The starting design is a helical minibinder that rests its first, third and fourth helices against strands and loops of the target, a DUF1801 domain-containing protein from Actinomycetospora.

Target sequence: MTDSDGPDLMAFRDALDARQAAVVDEVHRTIAEAAPGLVPPIRTGSMLGYGRFHYRYDSGREGDAHLISLRGGSRQLSIYVSAVEDGRYLPEAHVPTLGKVSVGRSCIKVTRSGDLDLAGFADVVRRAVELGGEGQVR

Starting binder sequence: RMTREEMEEELREAVEQFAKDYKHMSTDEIVEKILDAFENGFEDDDEEDAFYDFIEEPLGTAALQVFDELFEAYKNQ

Predicted starting complex, target first:
Amino acid sequence: MTDSDGPDLMAFRDALDARQAAVVDEVHRTIAEAAPGLVPPIRTGSMLGYGRFHYRYDSGREGDAHLISLRGGSRQLSIYVSAVEDGRYLPEAHVPTLGKVSVGRSCIKVTRSGDLDLAGFADVVRRAVELGGEGQVR
Amino acid sequence: RMTREEMEEELREAVEQFAKDYKHMSTDEIVEKILDAFENGFEDDDEEDAFYDFIEEPLGTAALQVFDELFEAYKNQ
């Protein structure tokens, strides 16, 4: 854990069992190294959010979201990545590089440390920073 | 504390932005399914996880974050 971790990361991981906490630790370390501008993460709802951005709907309504969000589930840690490229969320476009994980569209689900291919995930993080979040206002 | 009407407005805006014309489901159908989950809750954590998957697929991450924040606020009242 580095000085950039922040209190919300600590609270989030302390609420998880050791297996899920180990996944959070490796995921956080990977994000912090690949994209230091996204740390420290902040608790939002039930999630831990990295890289707050402002979005605007087509209606003109605006809000804030996070580029990457973590949610502890019953068995797996969910990692949501809000970046879109060529009509696909980055997770669904990068499935072959992510290791022994389950991928929805924007969600990577990781059961235990070592299952996620951290180099592949770091590539997703870096690309997400380049693209920005879905709907992000520049 | 957000009212049901305020929650519905936030959810409808997110659905229109990210899930407009999502297969087989209108905006109204998606919003009502989410509101029913708020009012009825989940029987266990697996059911809750499955509902987050349901939201994620049609709505994208911004709308999921709106739902998550509203749901956490509602549960803690």

The binder's first helix lies against target Y57 and R61. Its acidic third helix meets target R71, S74 and the stretch from R105 to K109, while its fourth covers target G45 to M47, Y80 and S82. All structures and outcomes here are model predictions, not experimental measurements.

## Positions 17, 52 and 66

What is the expected effect of Q to D at position 17, Y to F at 52 and V to I at 66? Probably weaker binding, so the starting design stays. Binder D17 hydrogen-bonds to target S59 but gives up Y57 and the D58 backbone, which may be the cost. Binder F52 still lies against target M47 and R71, and I66 remains peripheral.

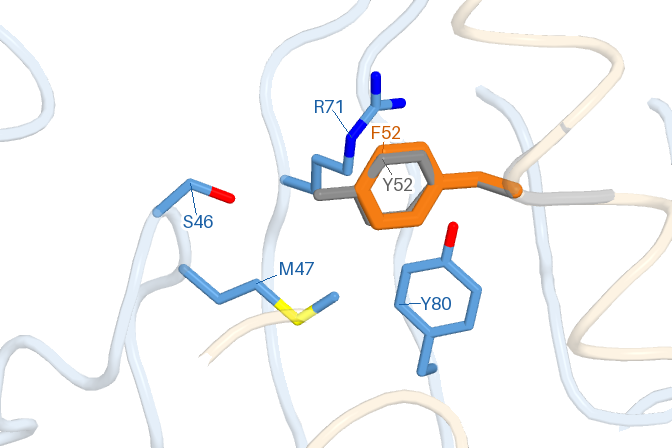
Y to F at position 52 near target M47 and R71, with the old side chain gray, the new one orange and target residues blue. Here and below, any dashes link polar atoms that lie close in one sampled model; the description keeps to bonds found in a majority of the models.

## Positions 10, 46 and 48

Do E to V at position 10, D to Q at 46 and E to N at 48 strengthen binding? No, predicted binding is about level, and none is kept. The binder loses salt bridges to target R61 and R71 and a hydrogen bond to S74, though its V10 still touches R61. These links seem dispensable, perhaps because water competes for them.

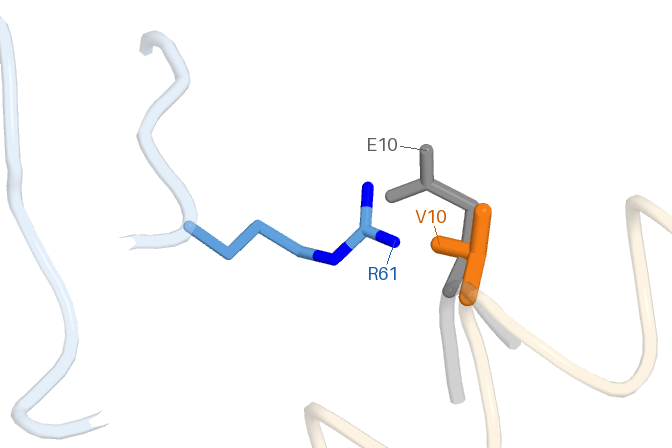
E to V at position 10, beside target R61.

## Positions 14, 53 and 72

Good or bad for binding: A to T at position 14, D to E at 53 and E to L at 72? Bad, the model predicts. Binder T14 gains a hydrogen bond to target R61, and the other replacements keep their partners. However, binder D46 and D49 lose hydrogen bonds to target S74, possibly loosening the third helix.

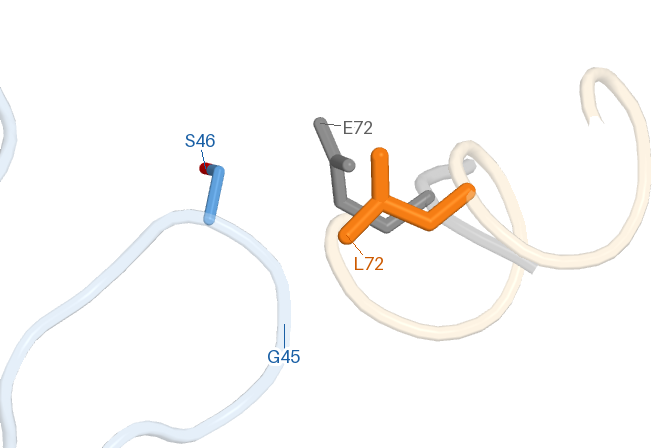
E to L at position 72, beside target G45 and S46.

## Positions 46 and 61

How should D to N at position 46 and T to S at 61 affect binding? It probably weakens. Binder N46 retains the hydrogen bond to target S74, while S61 stays against target Y80 and adds hydrogen bonds to S82 and S106. These contacts do not explain the decline.

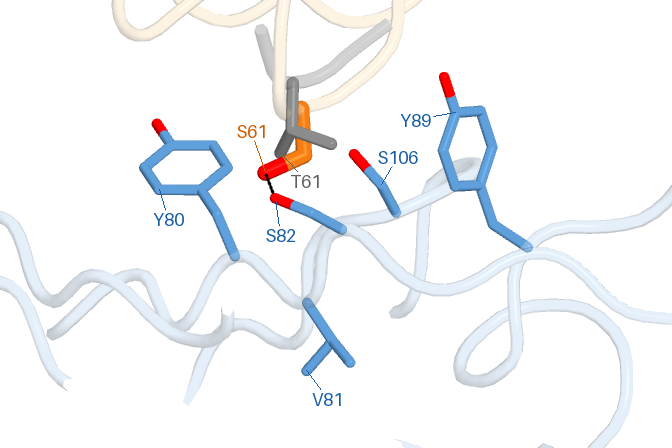
T to S at position 61, near target Y80, S82 and S106.

## Positions 14, 69 and 72

Do A to L at position 14, E to R at 69 and E to Q at 72 give stronger binding? Yes, by prediction, and this becomes the best design so far. Binder L14 and R69 only graze the target, and Q72 lies against target G45 and S46 as before. Less negative charge, with R69 near target D64, might help, but no replacement is tested alone.

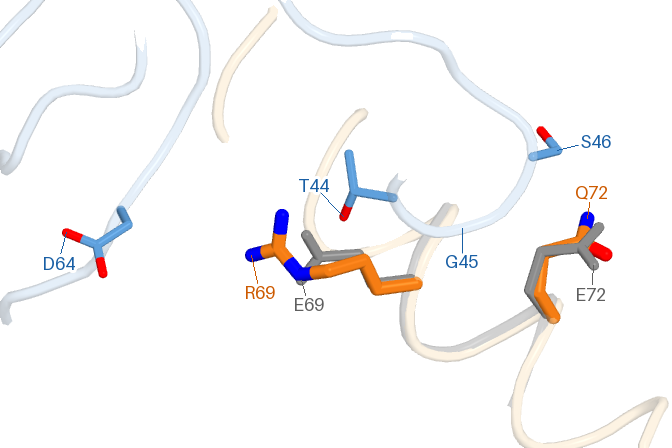
E to Q at position 72 and E to R at 69, near target G45, S46 and D64.

## Positions 57 and 61

Are E to W at position 57 and T to L at 61 good or bad for binding? Bad, in the model. Binder W57 merely preserves the contacts with target R105. Binder L61 reaches target Y80, V81 and S82 but loses the hydrogen bond to S106. Binder Q17 and D49 also shed contacts, suggesting that the added bulk shifts the fit.

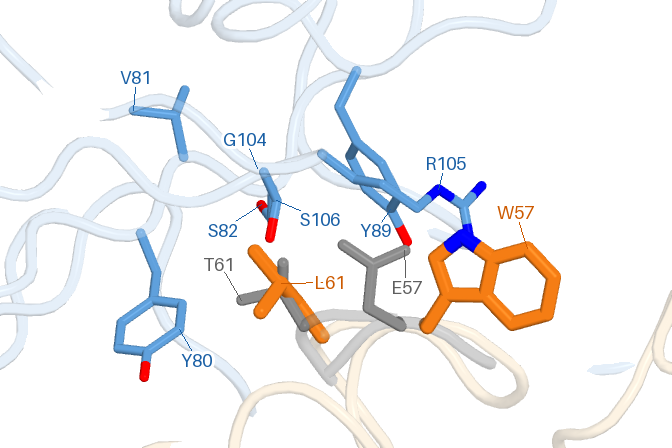
T to L at position 61 and E to W at 57, near target Y80, S82 and R105.

## Positions 13 and 52

What is expected from E to D at position 13 and Y to K at 52? Probably much weaker binding, with no reliable placement on the target. Binder E13 had a salt bridge with target R61, which a shorter acid may struggle to reach. Binder Y52 covered target M47 and R71, where lysine would put a positive charge beside an arginine.

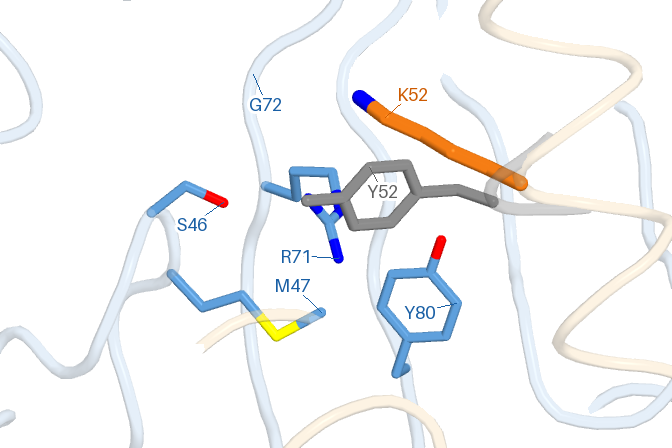
Y to K at position 52, near target M47 and R71.

## Positions 53 and 61

Do D to I at position 53 and T to A at 61 improve on the best design so far? Yes, stronger binding is predicted, and both are carried forward. Binder I53 trades a salt bridge for nonpolar contact with target K109, whose side chain is largely hydrocarbon. Binder A61 nestles against target Y80, V81 and S82, its backbone hydrogen-bonding to S106. The small side chain may allow a closer fit, and the first helix gains contacts too.

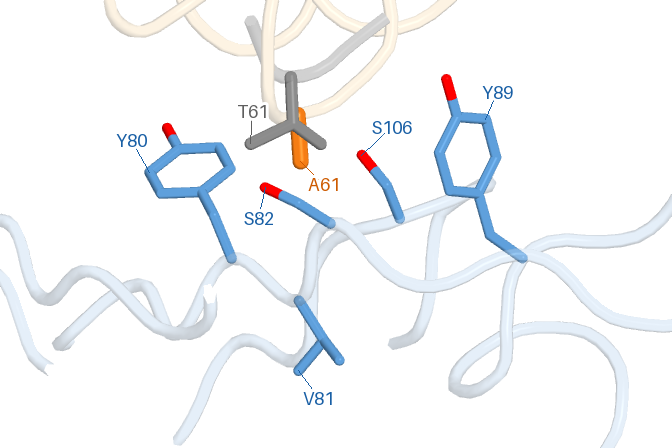
T to A at position 61, near target Y80, V81, S82 and S106.

## Positions 56 and 62

Good or bad for binding: E to L at position 56 and A to Y at 62? Very bad, by prediction. Binder E56 touched target Y80 and C107 and hydrogen-bonded to S106, whereas L56 finds no lasting partner. Binder Y62 reaches target Y55 and Y57, but the first helix loses contacts nearby, perhaps crowded out by the ring.

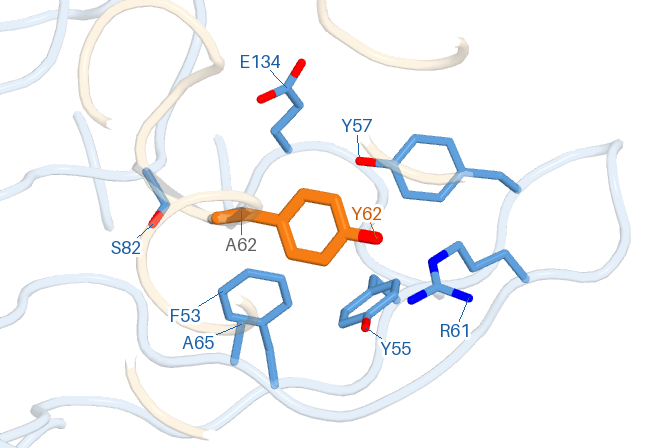
A to Y at position 62, near target Y55, Y57 and E134.

## Positions 14 and 17

What should L to A at position 14 and Q to N at 17 do to binding? Probably improve it, and this variant becomes the best design so far. Binder position 14, alanine again, remains marginal, and N17 keeps target Y57 while releasing the D58 backbone. Binder F18, E56 and A62 gain contacts with target Y55, R105 and E134 respectively. Other contacts vanish, so a subtle reseating is a plausible but uncertain cause.

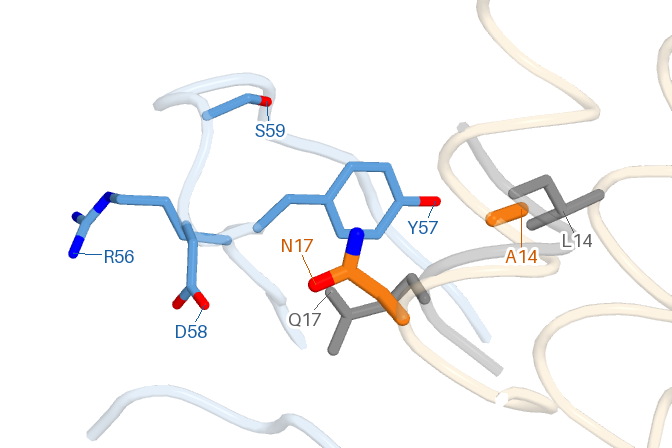
Q to N at position 17 and L to A at 14, near target Y57 and D58.

## Positions 62 and 69

Do A to P at position 62 and R to Y at 69 tighten binding? No, predicted binding falls sharply, and the model cannot place the binder with confidence. Binder A62 had a backbone hydrogen bond to target E134, and proline has no amide hydrogen to donate. Binder R69 only brushed target Y55, so its share is unclear.

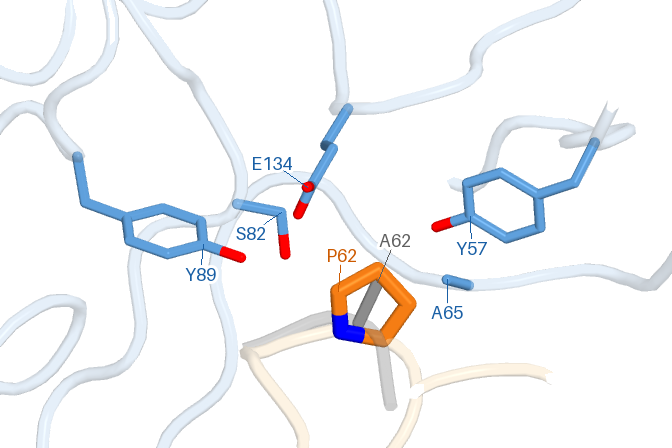
A to P at position 62, near target S82, Y89 and E134.

## Positions 49 and 56

Are D to N at position 49 and E to V at 56 good or bad for binding? Very bad, the model suggests, with no dependable bound structure. Asparagine cannot form binder D49's salt bridge with target R71. Valine cannot supply the side-chain hydrogen bonds with which binder E56 held the target backbone from R105 to C107. Either loss could be responsible.

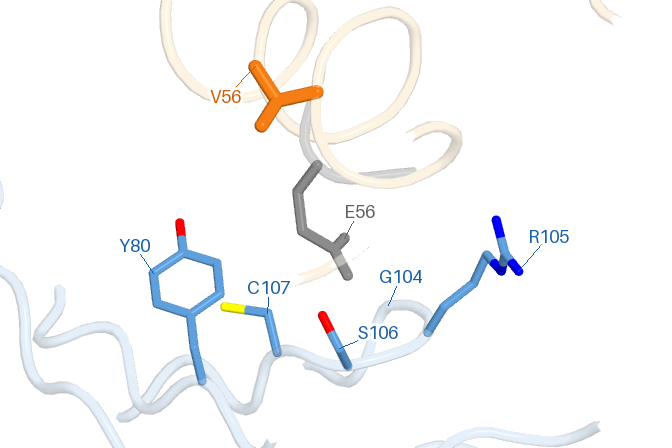
E to V at position 56, near target Y80 and R105 to C107.

## Positions 60 and 61

What is the likely result of G to R at position 60 and A to S at 61? Much weaker predicted binding, and an uncertain placement. Binder G60 sat in a loop skimming target Y89, R105, S106 and E134, with A61 against target S82. Arginine may be too large here, or the turn may need glycine's flexibility.

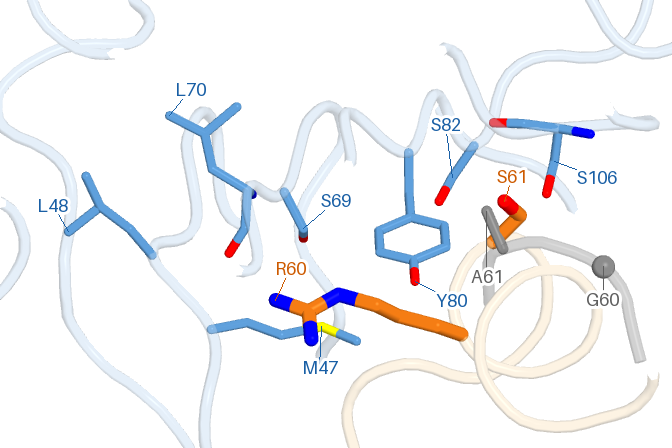
A to S at position 61 and G to R at 60, laid onto the earlier design's pose near target Y80, S82 and S106.

## Positions 56 and 61

Do E to D at position 56 and A to T at 61 make binding stronger? No, it is predicted to be far weaker. Binder D56 still reaches target Y80 and S106 but loses the hydrogen bonds to the backbone from R105 to C107. Binder T61 keeps target S82 without the bond to S106. Side-chain length at 56 appears to matter as well as charge.

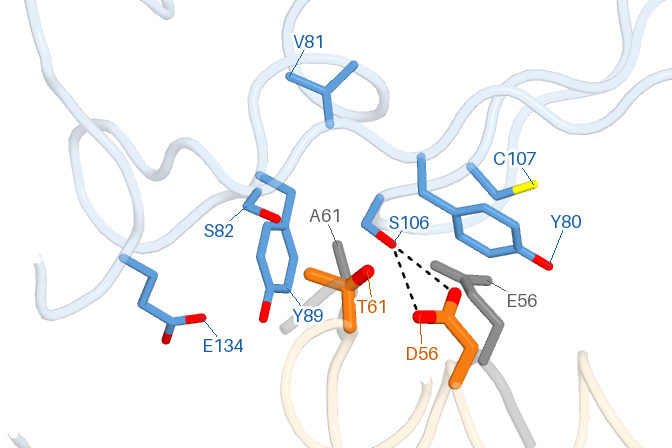
E to D at position 56 and A to T at 61, near target Y80, S82 and S106.

## Positions 18 and 61

Good or bad for binding: F to L at position 18 and A to L at 61? Very bad in the prediction, which yields no trustworthy complex. Binder F18 rested against target Y55, Y57 and E134, a patch leucine may cover less well. Binder L61 again brings bulk toward target S82, where alanine fitted.

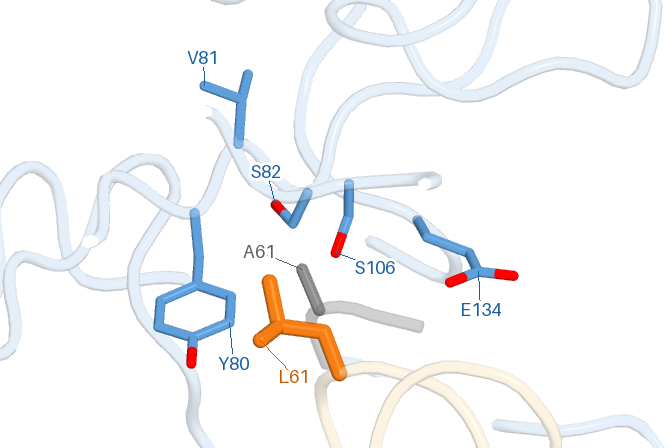
A to L at position 61, near target Y80, S82 and S106.

## Positions 48 and 53

What is expected of E to Y at position 48 and I to M at 53? Probably far weaker binding, without a convincing placement. Binder E48 paired with target R71, and I53 leaned on target K109. That salt bridge was lost earlier with little net effect, so tyrosine's bulk or methionine's different shape seems a likelier cause.

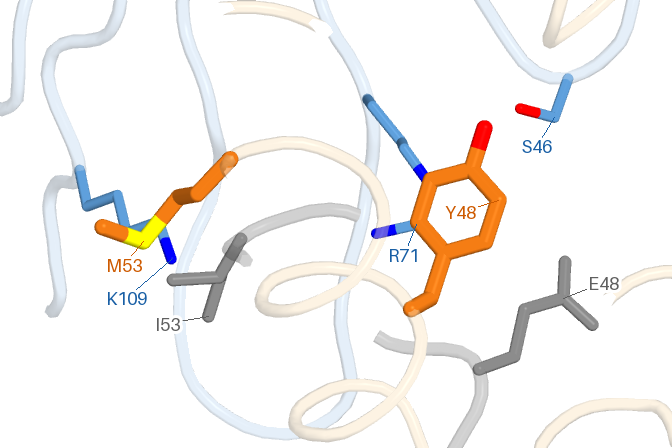
E to Y at position 48 and I to M at 53, near target R71 and K109.

## Positions 53, 62 and 66

Do I to D at position 53, A to P at 62 and V to I at 66 strengthen binding? No, predicted binding weakens. Binder D53 restores the salt bridge to target K109, and I66 stays peripheral. Binder P62 touches target S82 and Y89 but forfeits the hydrogen bond to E134, a plausible cost.

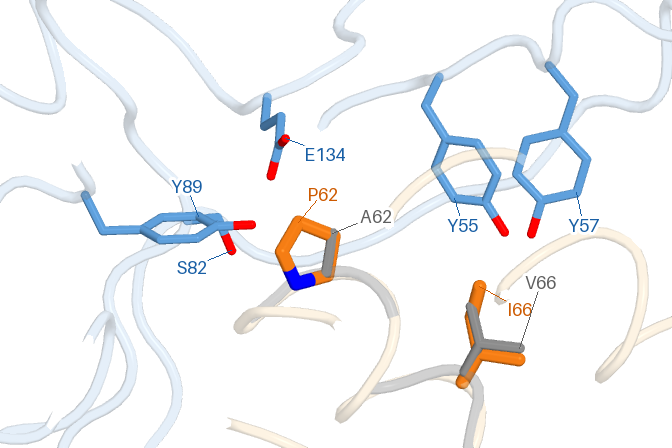
A to P at position 62 and V to I at 66, near target Y55, Y57, S82 and Y89.

## What the predictions favor

The best design overall carries N17, I53, A61, R69 and Q72. It has a confidently modelled interface and is predicted to bind far better than the start.

Final binder sequence: RMTREEMEEELREAVENFAKDYKHMSTDEIVEKILDAFENGFEDDDEEDAFYIFIEEPLGAAALQVFDRLFQAYKNQ

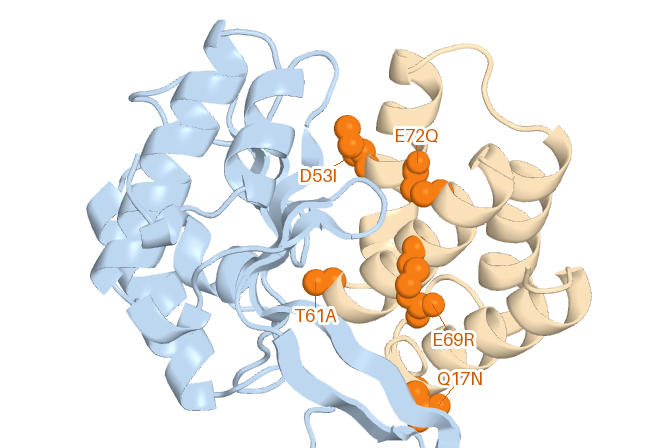
The final complex, with the target pale blue, the binder pale orange and side chains that differ from the start as orange spheres.

Replacements always came in groups, so each preference is an inference. The predictions most consistently favor glutamate at binder position 56, long enough to hydrogen-bond along target R105 to C107. They also favor compact G60, A61 and A62 near target S82, S106 and E134.

Around this center, the favored binder sets aromatic F18 and neutral N17 against target Y57, Y52 against M47 and R71, and nonpolar I53 against K109. Acidic E13 and D49 meet target R61 and R71. On the binder's fourth helix, the untested L64 covers target M47 and Y80, while polar Q65 and D68 hydrogen-bond to target H66 and S46.

The predictions argue against shortening binder E56 or making it nonpolar, adding bulk at 60 to 62, proline at 62 and lysine at 52. Extra salt bridges or hydrogen bonds do not by themselves ensure stronger predicted binding.